# Substitutions in a nanobody directed at a Brevibacillus phage ABA sandwich domain-containing protein

The target, a phage ABA sandwich domain-containing protein from Brevibacillus, was represented by this sequence: MTEQQIIETLATKVMGWEKRDLQELDYWYHDGKVICRRGNWNPLQNKADAWMIVKKLEQEFDAVCLMKEGEEWRFYVGRYDADEYEATAPTAQEAICNVAIKAVEATE

The binder, a nanobody, began as: QVQLVESGGGLVQPGGRLRLSCAASGFTGPAFYMQWYRQSPGTERELVAAIFIKSGKTDYGDSVKGRFTISRDNAKTTVYLEMNSLKPEDTATYYCSAIYGREQYWGRGTQVTVSS

Here is the predicted structure of the unmutated complex.
Amino acid sequence: MTEQQIIETLATKVMGWEKRDLQELDYWYHDGKVICRRGNWNPLQNKADAWMIVKKLEQEFDAVCLMKEGEEWRFYVGRYDADEYEATAPTAQEAICNVAIKAVEATE
Amino acid sequence: QVQLVESGGGLVQPGGRLRLSCAASGFTGPAFYMQWYRQSPGTERELVAAIFIKSGKTDYGDSVKGRFTISRDNAKTTVYLEMNSLKPEDTATYYCSAIYGREQYWGRGTQVTVSS
């Protein structure tokens, strides 16, 4: 997947956001409200944006943990008696995003 | 009270074997993910081995692949580290770690010394 495809999947499938185009401007929407300009949200690079994903996953999983393992990061989510997902990456943001992608792809 | 207790460390000659144990207590049910880390003085703590308690899937640090094996007991409250073909560079304090909920828990560590 390209970086843009990852970001769009996370926004729509994890966060539940919708694309809206108003005149010449592009937005993410949720519950009839503007969230942000679509180009202003990038959880692969921005820690605060990635943390929004963490907070969303905490609503769906029994265990959610970000771990520093030497020079890499590991992110883990799991449900009792069900699925679990993990990934390692050079940044926390990438580990979080990679796990979130795995989780949404497994539900379909 | 949540506790992780390591045991099985000691002094062993190069080429020797040791088995470490980590017993988890005070938790409601099994951990999700348990790991062994090690640290020598003046170095950062490094991952040695990890096990996903439910699935049994394992992961290893490159320096120990083929020599160390992580496993769990049937009750899924204890993990083991079988260490074979030990080398002087394996000398370190070995720490057990576990993921429960939103927290990573740590044991106090057990010393492994590989020396002639």
């Amino acid at each position: 997947m390209t970086e843009q495809q990852i970001i769009e999947t996370l926004a729509t499938k994890v966060m539940g956001w919708e694309k809206r185009d108003l005149q010449e401007l592009d937005y993410w929407y949720h519950d009839g409200k503007v969230i942000c300009r679509r180009g202003n949200w990038n959880p692969l690079q921005n820690k605060a944006d990635a943390w929004m994903i963490v907070k969303k996953l905490e609503q769906e999983f029994d265990a959610v943990c970000l771990m520093k393992e030497g020079e890499e990061w590991r992110f883990y989510v799991g449900r009792y008696d069900a699925d679990e997902y993990e990934a390692t990456a050079p940044t926390a943001q990438e580990a979080i995003c990679n796990v979130a992608i795995k989780a949404v792809e497994a539900t379909e | 009270q949540v506790q992780l207790v390591e045991s099985g460390g000691g002094l062993v000659q190069p080429g020797g074997r040791l088995r470490l144990s980590c017993a988890a207590s005070g938790f409601t049910g099994p951990a999700f993910y348990m790991q062994w880390y090690r640290q020598s003085p003046g170095t950062e703590r490094e991952l040695v081995a990890a096990i996903f308690i439910k699935s049994g899937k394992t992961d290893y640090g490159d320096s120990v692949k083929g020599r160390f094996t992580i496993s769990r007991d049937n009750a899924k409250t204890t993990v083991y580290l079988e260490m074979n073909s030990l080398k002087p560079e394996d000398t370190a304090t070995y720490y057990c770690s576990a993921i429960y909920g939103r927290e990573q828990y740590w044991g106090r560590g057990t010393q492994v010394t590989v020396s002639s």

The site lay mainly on the target's strands, where A63, C65, M67 and Y76 formed a largely nonpolar patch, bordered by Y80 and the charged E69, R74, E84 and E86. The binder covered the patch with F32 and Y33 of CDR1, F52 of CDR2 and I99 of CDR3. Computed assessments of the interface underlie every outcome here, and the structures were likewise predicted rather than measured.

Each trial modified the best design so far, called the parent. Numbering is sequential along each chain, with no antibody scheme applied, and residues belong to the binder unless assigned to the target.

## Trial 1: F32G and F52Y

F32G with F52Y ranked lower than the parent. F32 had rested against target A63, Y76 and G78 through Y80, and F52 against target Y76, E84 and E86. The variant could not be placed reliably. Removing the F32 ring plausibly cost packing, although the added hydroxyl may also have mattered.

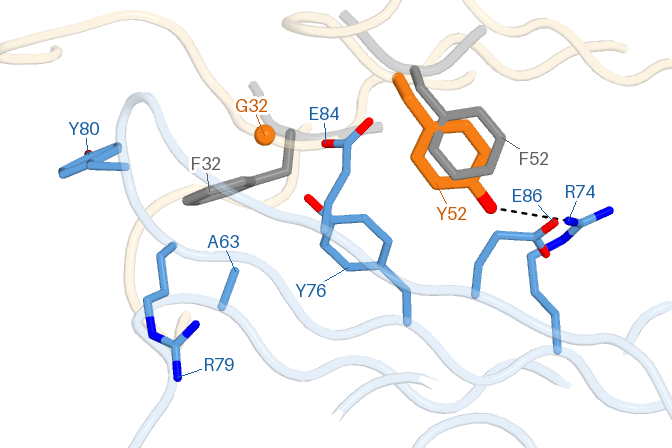
F32G and F52Y near target A63, Y76, Y80 and E84, with old side chains gray, new ones orange and target residues blue. Throughout, dashed lines are the polar contacts of just the one model drawn; the text goes by what most predictions agree on, which may be fewer bonds.

## Trial 2: Y33W and F52G

Y33W and F52G were predicted to destabilize the complex. Y33 had contacted target M67 and Y76 and hydrogen-bonded to target R74. No dependable structure emerged, but enlarging one ring while deleting another may have spoiled the fit around target Y76.

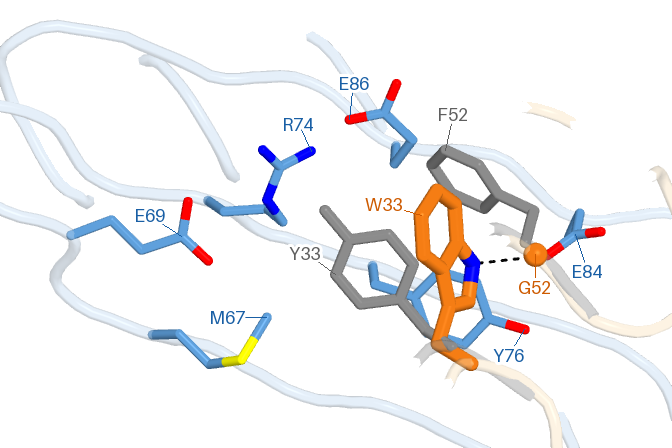
Y33W and F52G beside target M67, R74, Y76 and E84.

## Trial 3: Y33F and Q104T

Combining Y33F with Q104T lowered the ranking. Phenylalanine lacks a hydroxyl to offer target R74, and threonine is shorter than Q104, which had reached target M67. With the binding geometry uncertain, neither explanation could be confirmed.

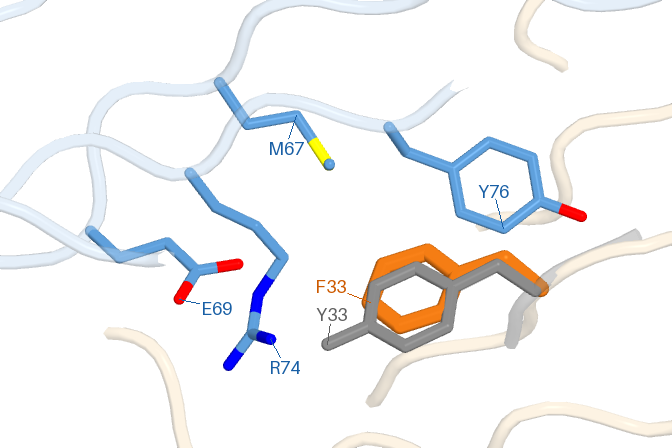
Y33F among target M67, E69, R74 and Y76.

## Trial 4: S55T and I99M

The S55T and I99M variant ranked below the parent. S55 had hydrogen-bonded to target E84, while I99 lay against target C65 and M67. Both substitutions preserved general chemistry, suggesting a problem of shape, though the new contacts were unresolved.

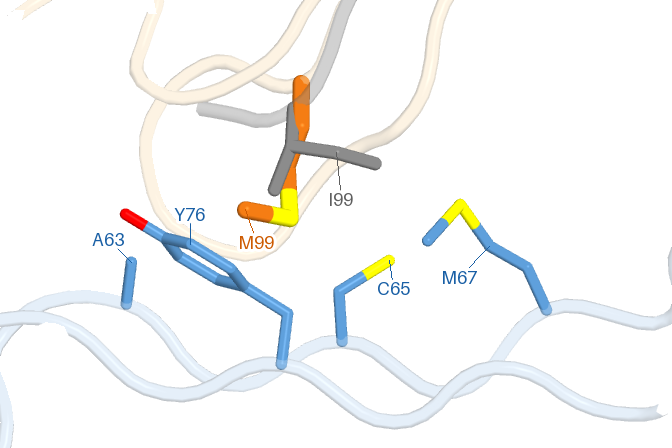
I99M near target A63, C65, M67 and Y76.

## Trial 5: K57D and R102L

Predicted stability fell with K57D and R102L. K57 had formed a salt bridge with target E86, and R102 had hydrogen-bonded to the backbone of target E58 and D62. No trustworthy arrangement was found, but aspartate could repel the glutamate, and leucine's side chain cannot donate hydrogen bonds.

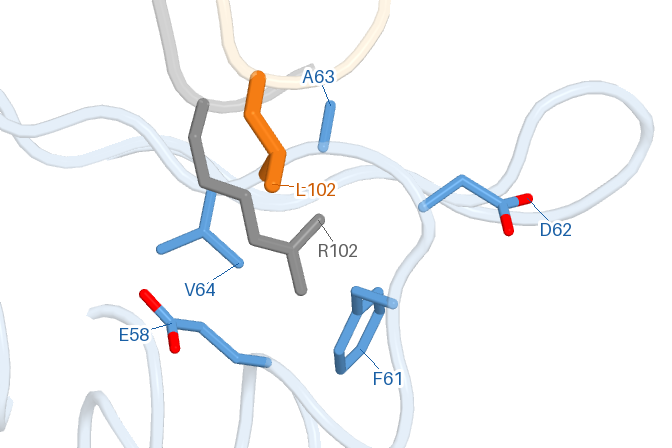
R102L beside target E58, F61 and D62.

## Trial 6: F32W and F52R

F32W together with F52R ranked lower. Both phenylalanines had touched target Y76, whereas their replacements could not be located with confidence. Tryptophan may have been too bulky, or arginine a poor replacement for a ring despite the nearby target glutamates.

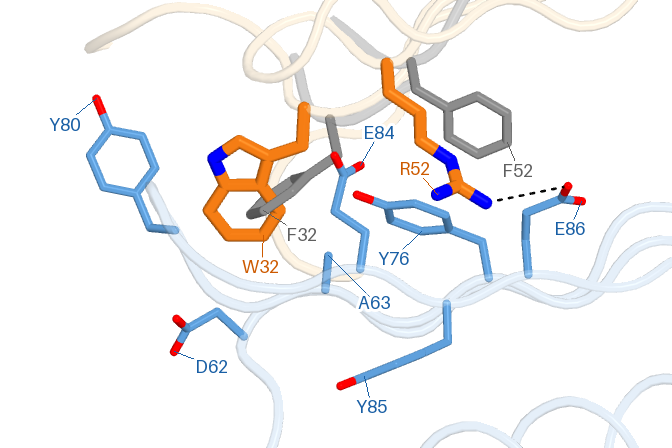
F32W and F52R near target Y76, Y80, E84 and E86.

## Trial 7: Y33H and R102W

The pair Y33H and R102W was predicted to destabilize the complex. Its binding mode remained unclear. Histidine may not have reproduced tyrosine's bond to target R74, and tryptophan offers fewer donors than arginine for the backbone of target E58 and D62.

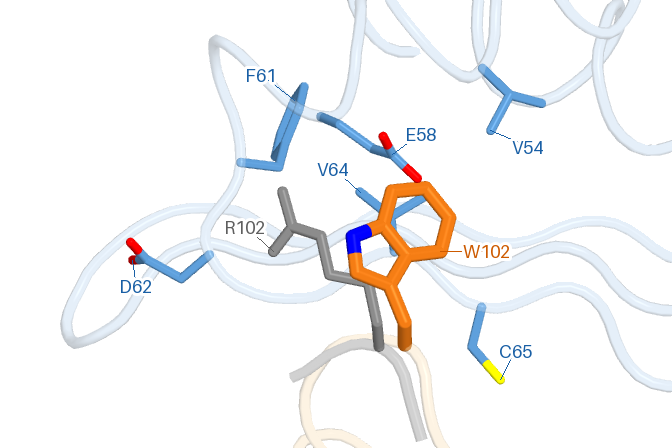
R102W, overlaid on the parent's pose, near target E58, F61 and D62.

## Trial 8: Y33H and K54Y

Y33H with K54Y ranked lower, leaving the starting design as the parent. K54 had hydrogen-bonded to the backbone of target R79 and A82, and the variant's contacts were undetermined. Histidine was common to this trial and the previous one, but was never tested alone.

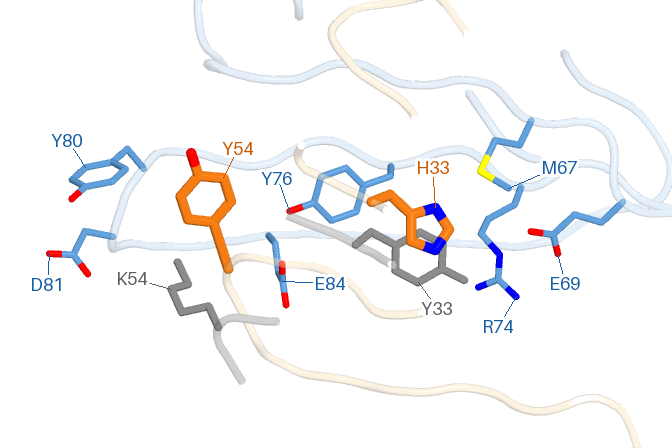
Y33H and K54Y near target M67, R74, Y80 and D81.

## Trial 9: G29R and Y33L

G29R and Y33L ranked far higher and were carried forward. G29 had made no consistent contact, whereas R29 lay against target Y80 and formed a salt bridge with target D81. L33 retained contact with target M67 but gave up target R74 and Y76, and Q35 gained a hydrogen bond to target E69.

Arginine's long, positively charged side chain suited a loop with adjacent aromatic and acidic residues, while leucine offered methionine a nonpolar partner. Either substitution, or both, could have produced the gain.

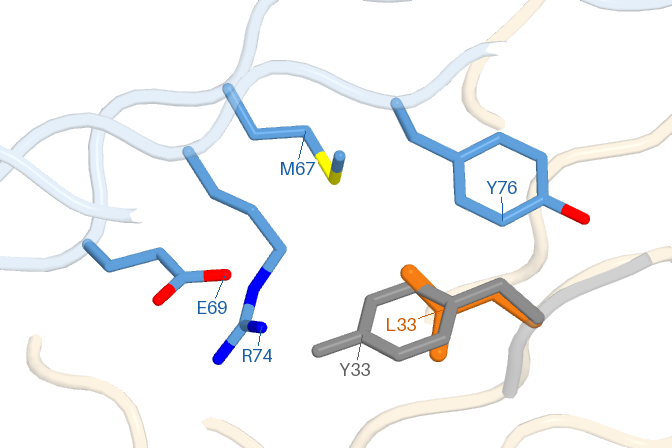
Y33L among target M67, E69, R74 and Y76.

## Trial 10: G101A and R102P

G101A and R102P were predicted to destabilize the complex greatly. A101 settled against target D62 and Y80, which glycine had only grazed. However, R102 had hydrogen-bonded to the backbone of target E58, F61 and D62, and P102 merely brushed the last of these. Losing those bonds probably outweighed the added packing.

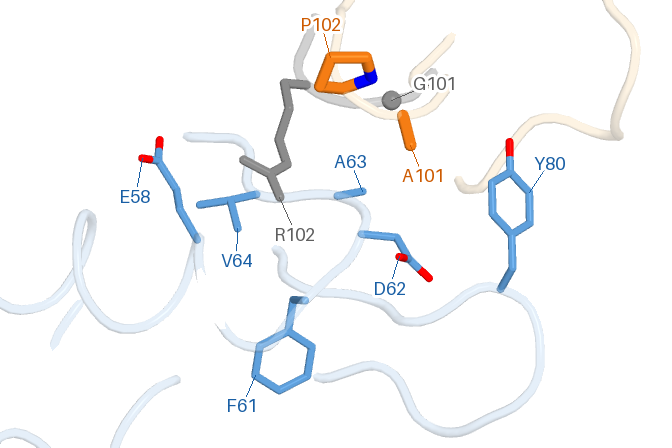
G101A and R102P near target E58, F61, D62 and Y80.

## Trial 11: S55A and G101F

With S55A and G101F, the design ranked far lower. In the parent, S55 lightly touched target E84, and G101 skimmed target D62 through V64 and Y80. The variant had no reliable placement, perhaps because a ring could not fit where glycine approached the strand.

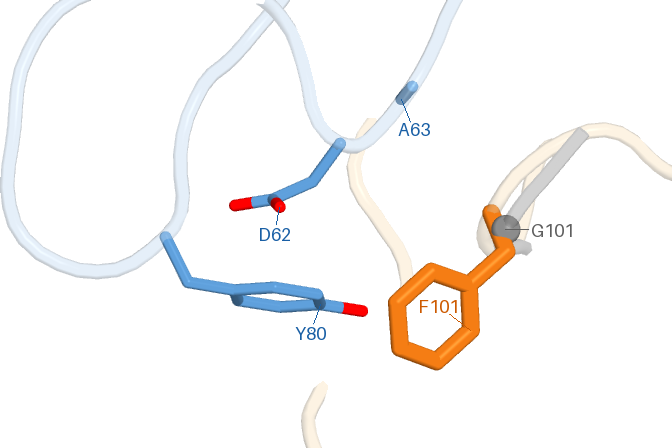
G101F beside target D62, A63 and Y80.

## Trial 12: F32Y and K54W

F32Y and K54W were predicted to stabilize the complex, and this variant became the parent. Y32 kept target A63, Y76 and Y80 but lost target G78 and R79. W54 exchanged lysine's hydrogen bond to the backbone of target A82 for packing against target Y80, plausibly a favorable aromatic pairing. Elsewhere, L47 and G101 gained backbone hydrogen bonds with target E69 and V64, respectively, and Q104 met target M67.

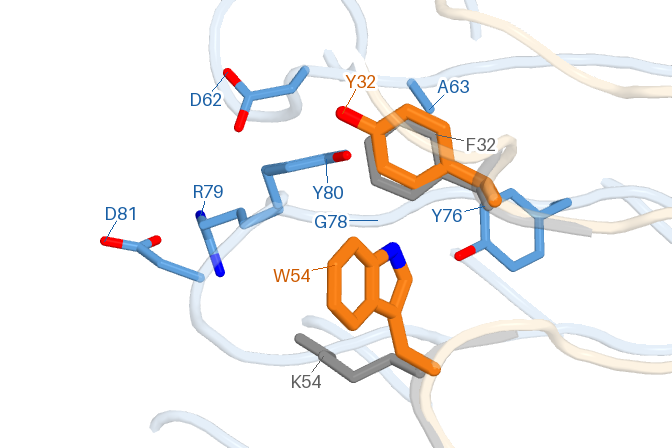
F32Y and K54W near target A63, Y76 and Y80.

## Trial 13: R29S and L33I

The ranking dropped sharply with R29S and L33I. R29 had leaned on target Y80 and L33 on target M67, but the new contacts could not be established. Serine probably lacked arginine's reach, and isoleucine's branch near the backbone may have fitted poorly.

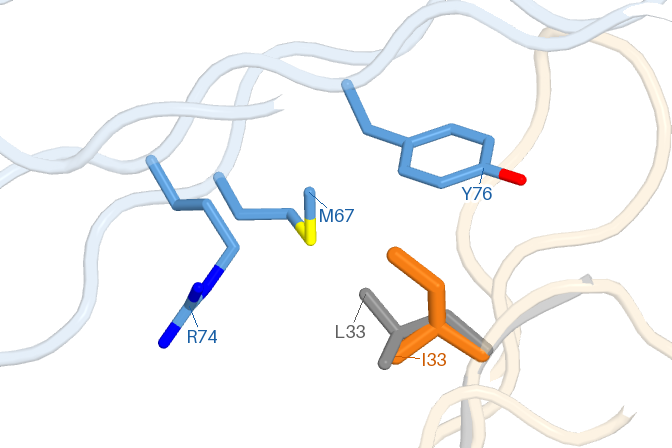
L33I, overlaid on the parent's pose, near target M67, R74 and Y76.

## Trial 14: L33F and Q35M

L33F plus Q35M ranked far below the parent. No convincing complex was obtained. Methionine could not replace glutamine's hydrogen bond to target E69, and phenylalanine may have crowded target M67 where leucine had fitted.

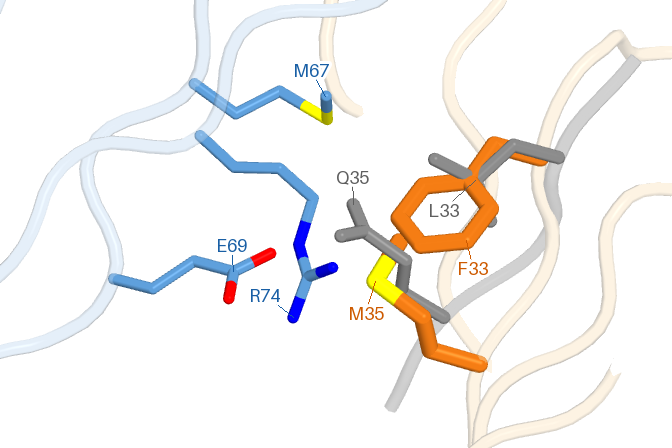
L33F and Q35M beside target M67, E69 and R74.

## Trial 15: Y32F and I99V

Y32F and I99V ranked higher, and both were kept. The restored F32 added target D62, G78 and R79 to tyrosine's contacts, while the smaller V99 still reached target C65 and M67. R29 recovered its salt bridge with target D81, although L47 lost its backbone bond to target E69. The broader packing suggested that the hydroxyl at position 32 had been unnecessary, but valine's contribution could not be separated.

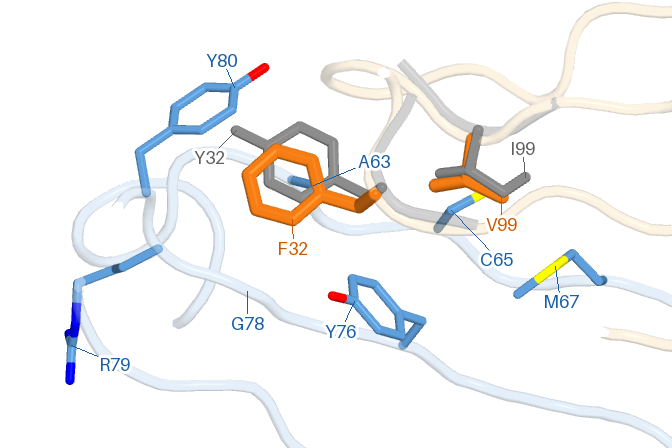
Y32F and I99V near target C65, M67, Y76 and Y80.

## Trial 16: F32P and W54F

F32P with W54F left the ranking essentially unchanged, and the parent was retained. P32 touched only target Y76, while F54 preserved aromatic contact with target Y80. L33 gained target Y76, but R29 lost its salt bridge to target D81 and S55 its hydrogen bond to target E84. The contacts did not explain why these losses were tolerated.

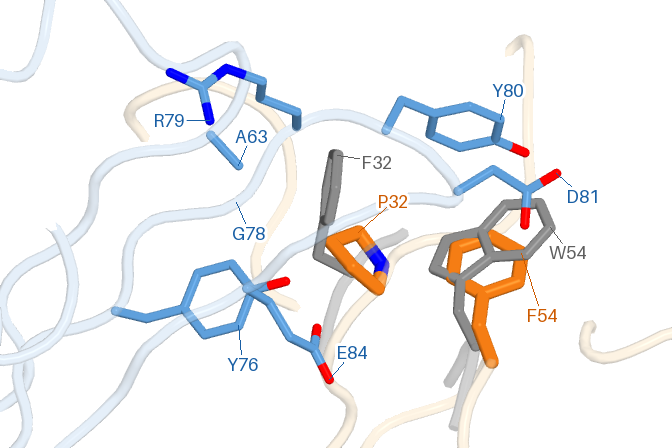
F32P and W54F near target A63, Y76 and Y80.

## Trial 17: F32E and E103I

A large destabilization was predicted for F32E with E103I. F32 had been extensively packed, whereas E103 had only grazed target C65. The variant's geometry was unresolved, but a carboxylate would probably be unwelcome among target A63, Y76 and the acidic D62.

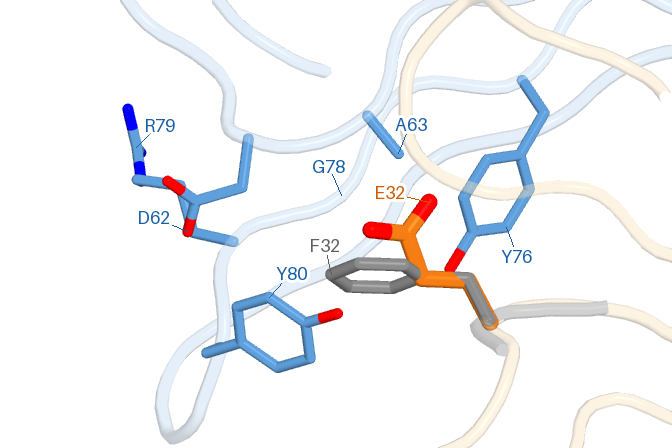
F32E, overlaid on the parent's pose, near target D62, A63, Y76 and Y80.

## Trial 18: F52M and S55R

F52M and S55R ranked much lower. M52 kept the ring's partners, target Y76, E84 and E86, and R55 replaced serine's hydrogen bond to target E84 with a salt bridge, packing and a backbone hydrogen bond. L33 gained target Y76, and Y37 hydrogen-bonded to target E69, while E44 approached the like-charged target E71. That repulsion or the lost ring may have mattered, but the mostly favorable contacts did not account for so large a fall.

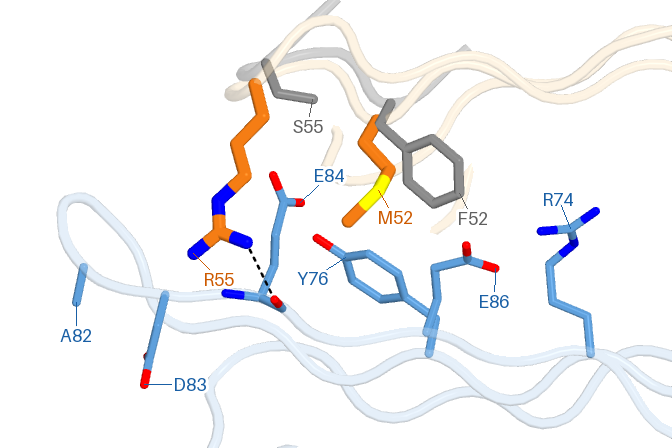
F52M and S55R beside target Y76, E84 and E86.

## Trial 19: F32V and V99F

F32V and V99F were predicted to destabilize the complex severely. The variant could not be positioned with confidence. Valine may have covered too little of the surface around target Y76 and Y80, while phenylalanine may have overfilled the space at target C65 and M67.

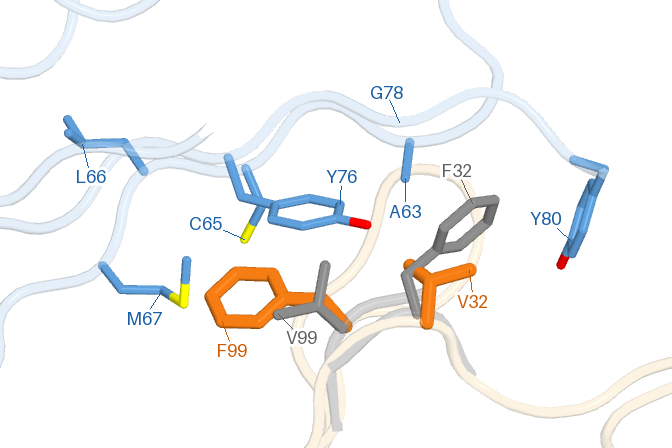
F32V and V99F, overlaid on the parent's pose, near target C65, M67, Y76 and Y80.

## The final design and the target's preferences

The best design came from trial 15, carried G29R, Y33L, K54W and I99V, and ranked far higher than the start, with a confidently predicted interface. Its sequence was: QVQLVESGGGLVQPGGRLRLSCAASGFTRPAFLMQWYRQSPGTERELVAAIFIWSGKTDYGDSVKGRFTISRDNAKTTVYLEMNSLKPEDTATYYCSAVYGREQYWGRGTQVTVSS

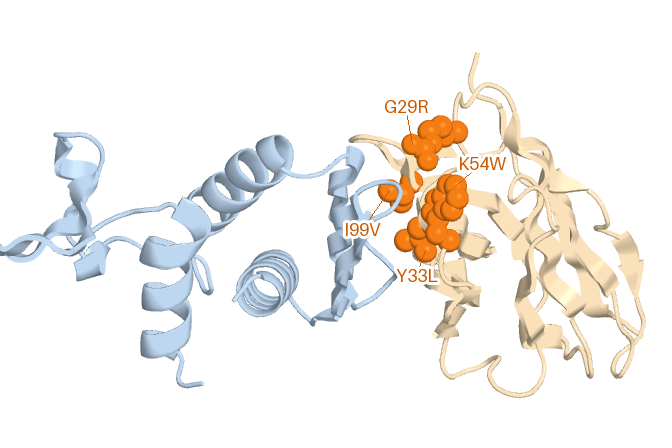
The final complex, with the target pale blue, the binder pale orange and side chains differing from the start as orange spheres.

Because substitutions came in pairs, individual preferences remained inferences. The predictions favored modest aliphatic side chains, L33 and V99, over target M67, and phenylalanines at 32 and 52 around target Y76, although P32 was tolerated alongside F54. At the target's Y80 and D81 loop, they favored arginine at 29 and an aromatic residue at 54.

Around this core, the favored design matched Q35 to target E69, E44 to target K68, S55 to target E84, K57 to target E86 and D59 to target R74, while G101 and R102 hydrogen-bonded to the target backbone. The predictions argued against variants with bulky rings at 99 or 101, acidic residues at 32 or 57, or replacements for F52 or R102, even in cases where new contacts appeared.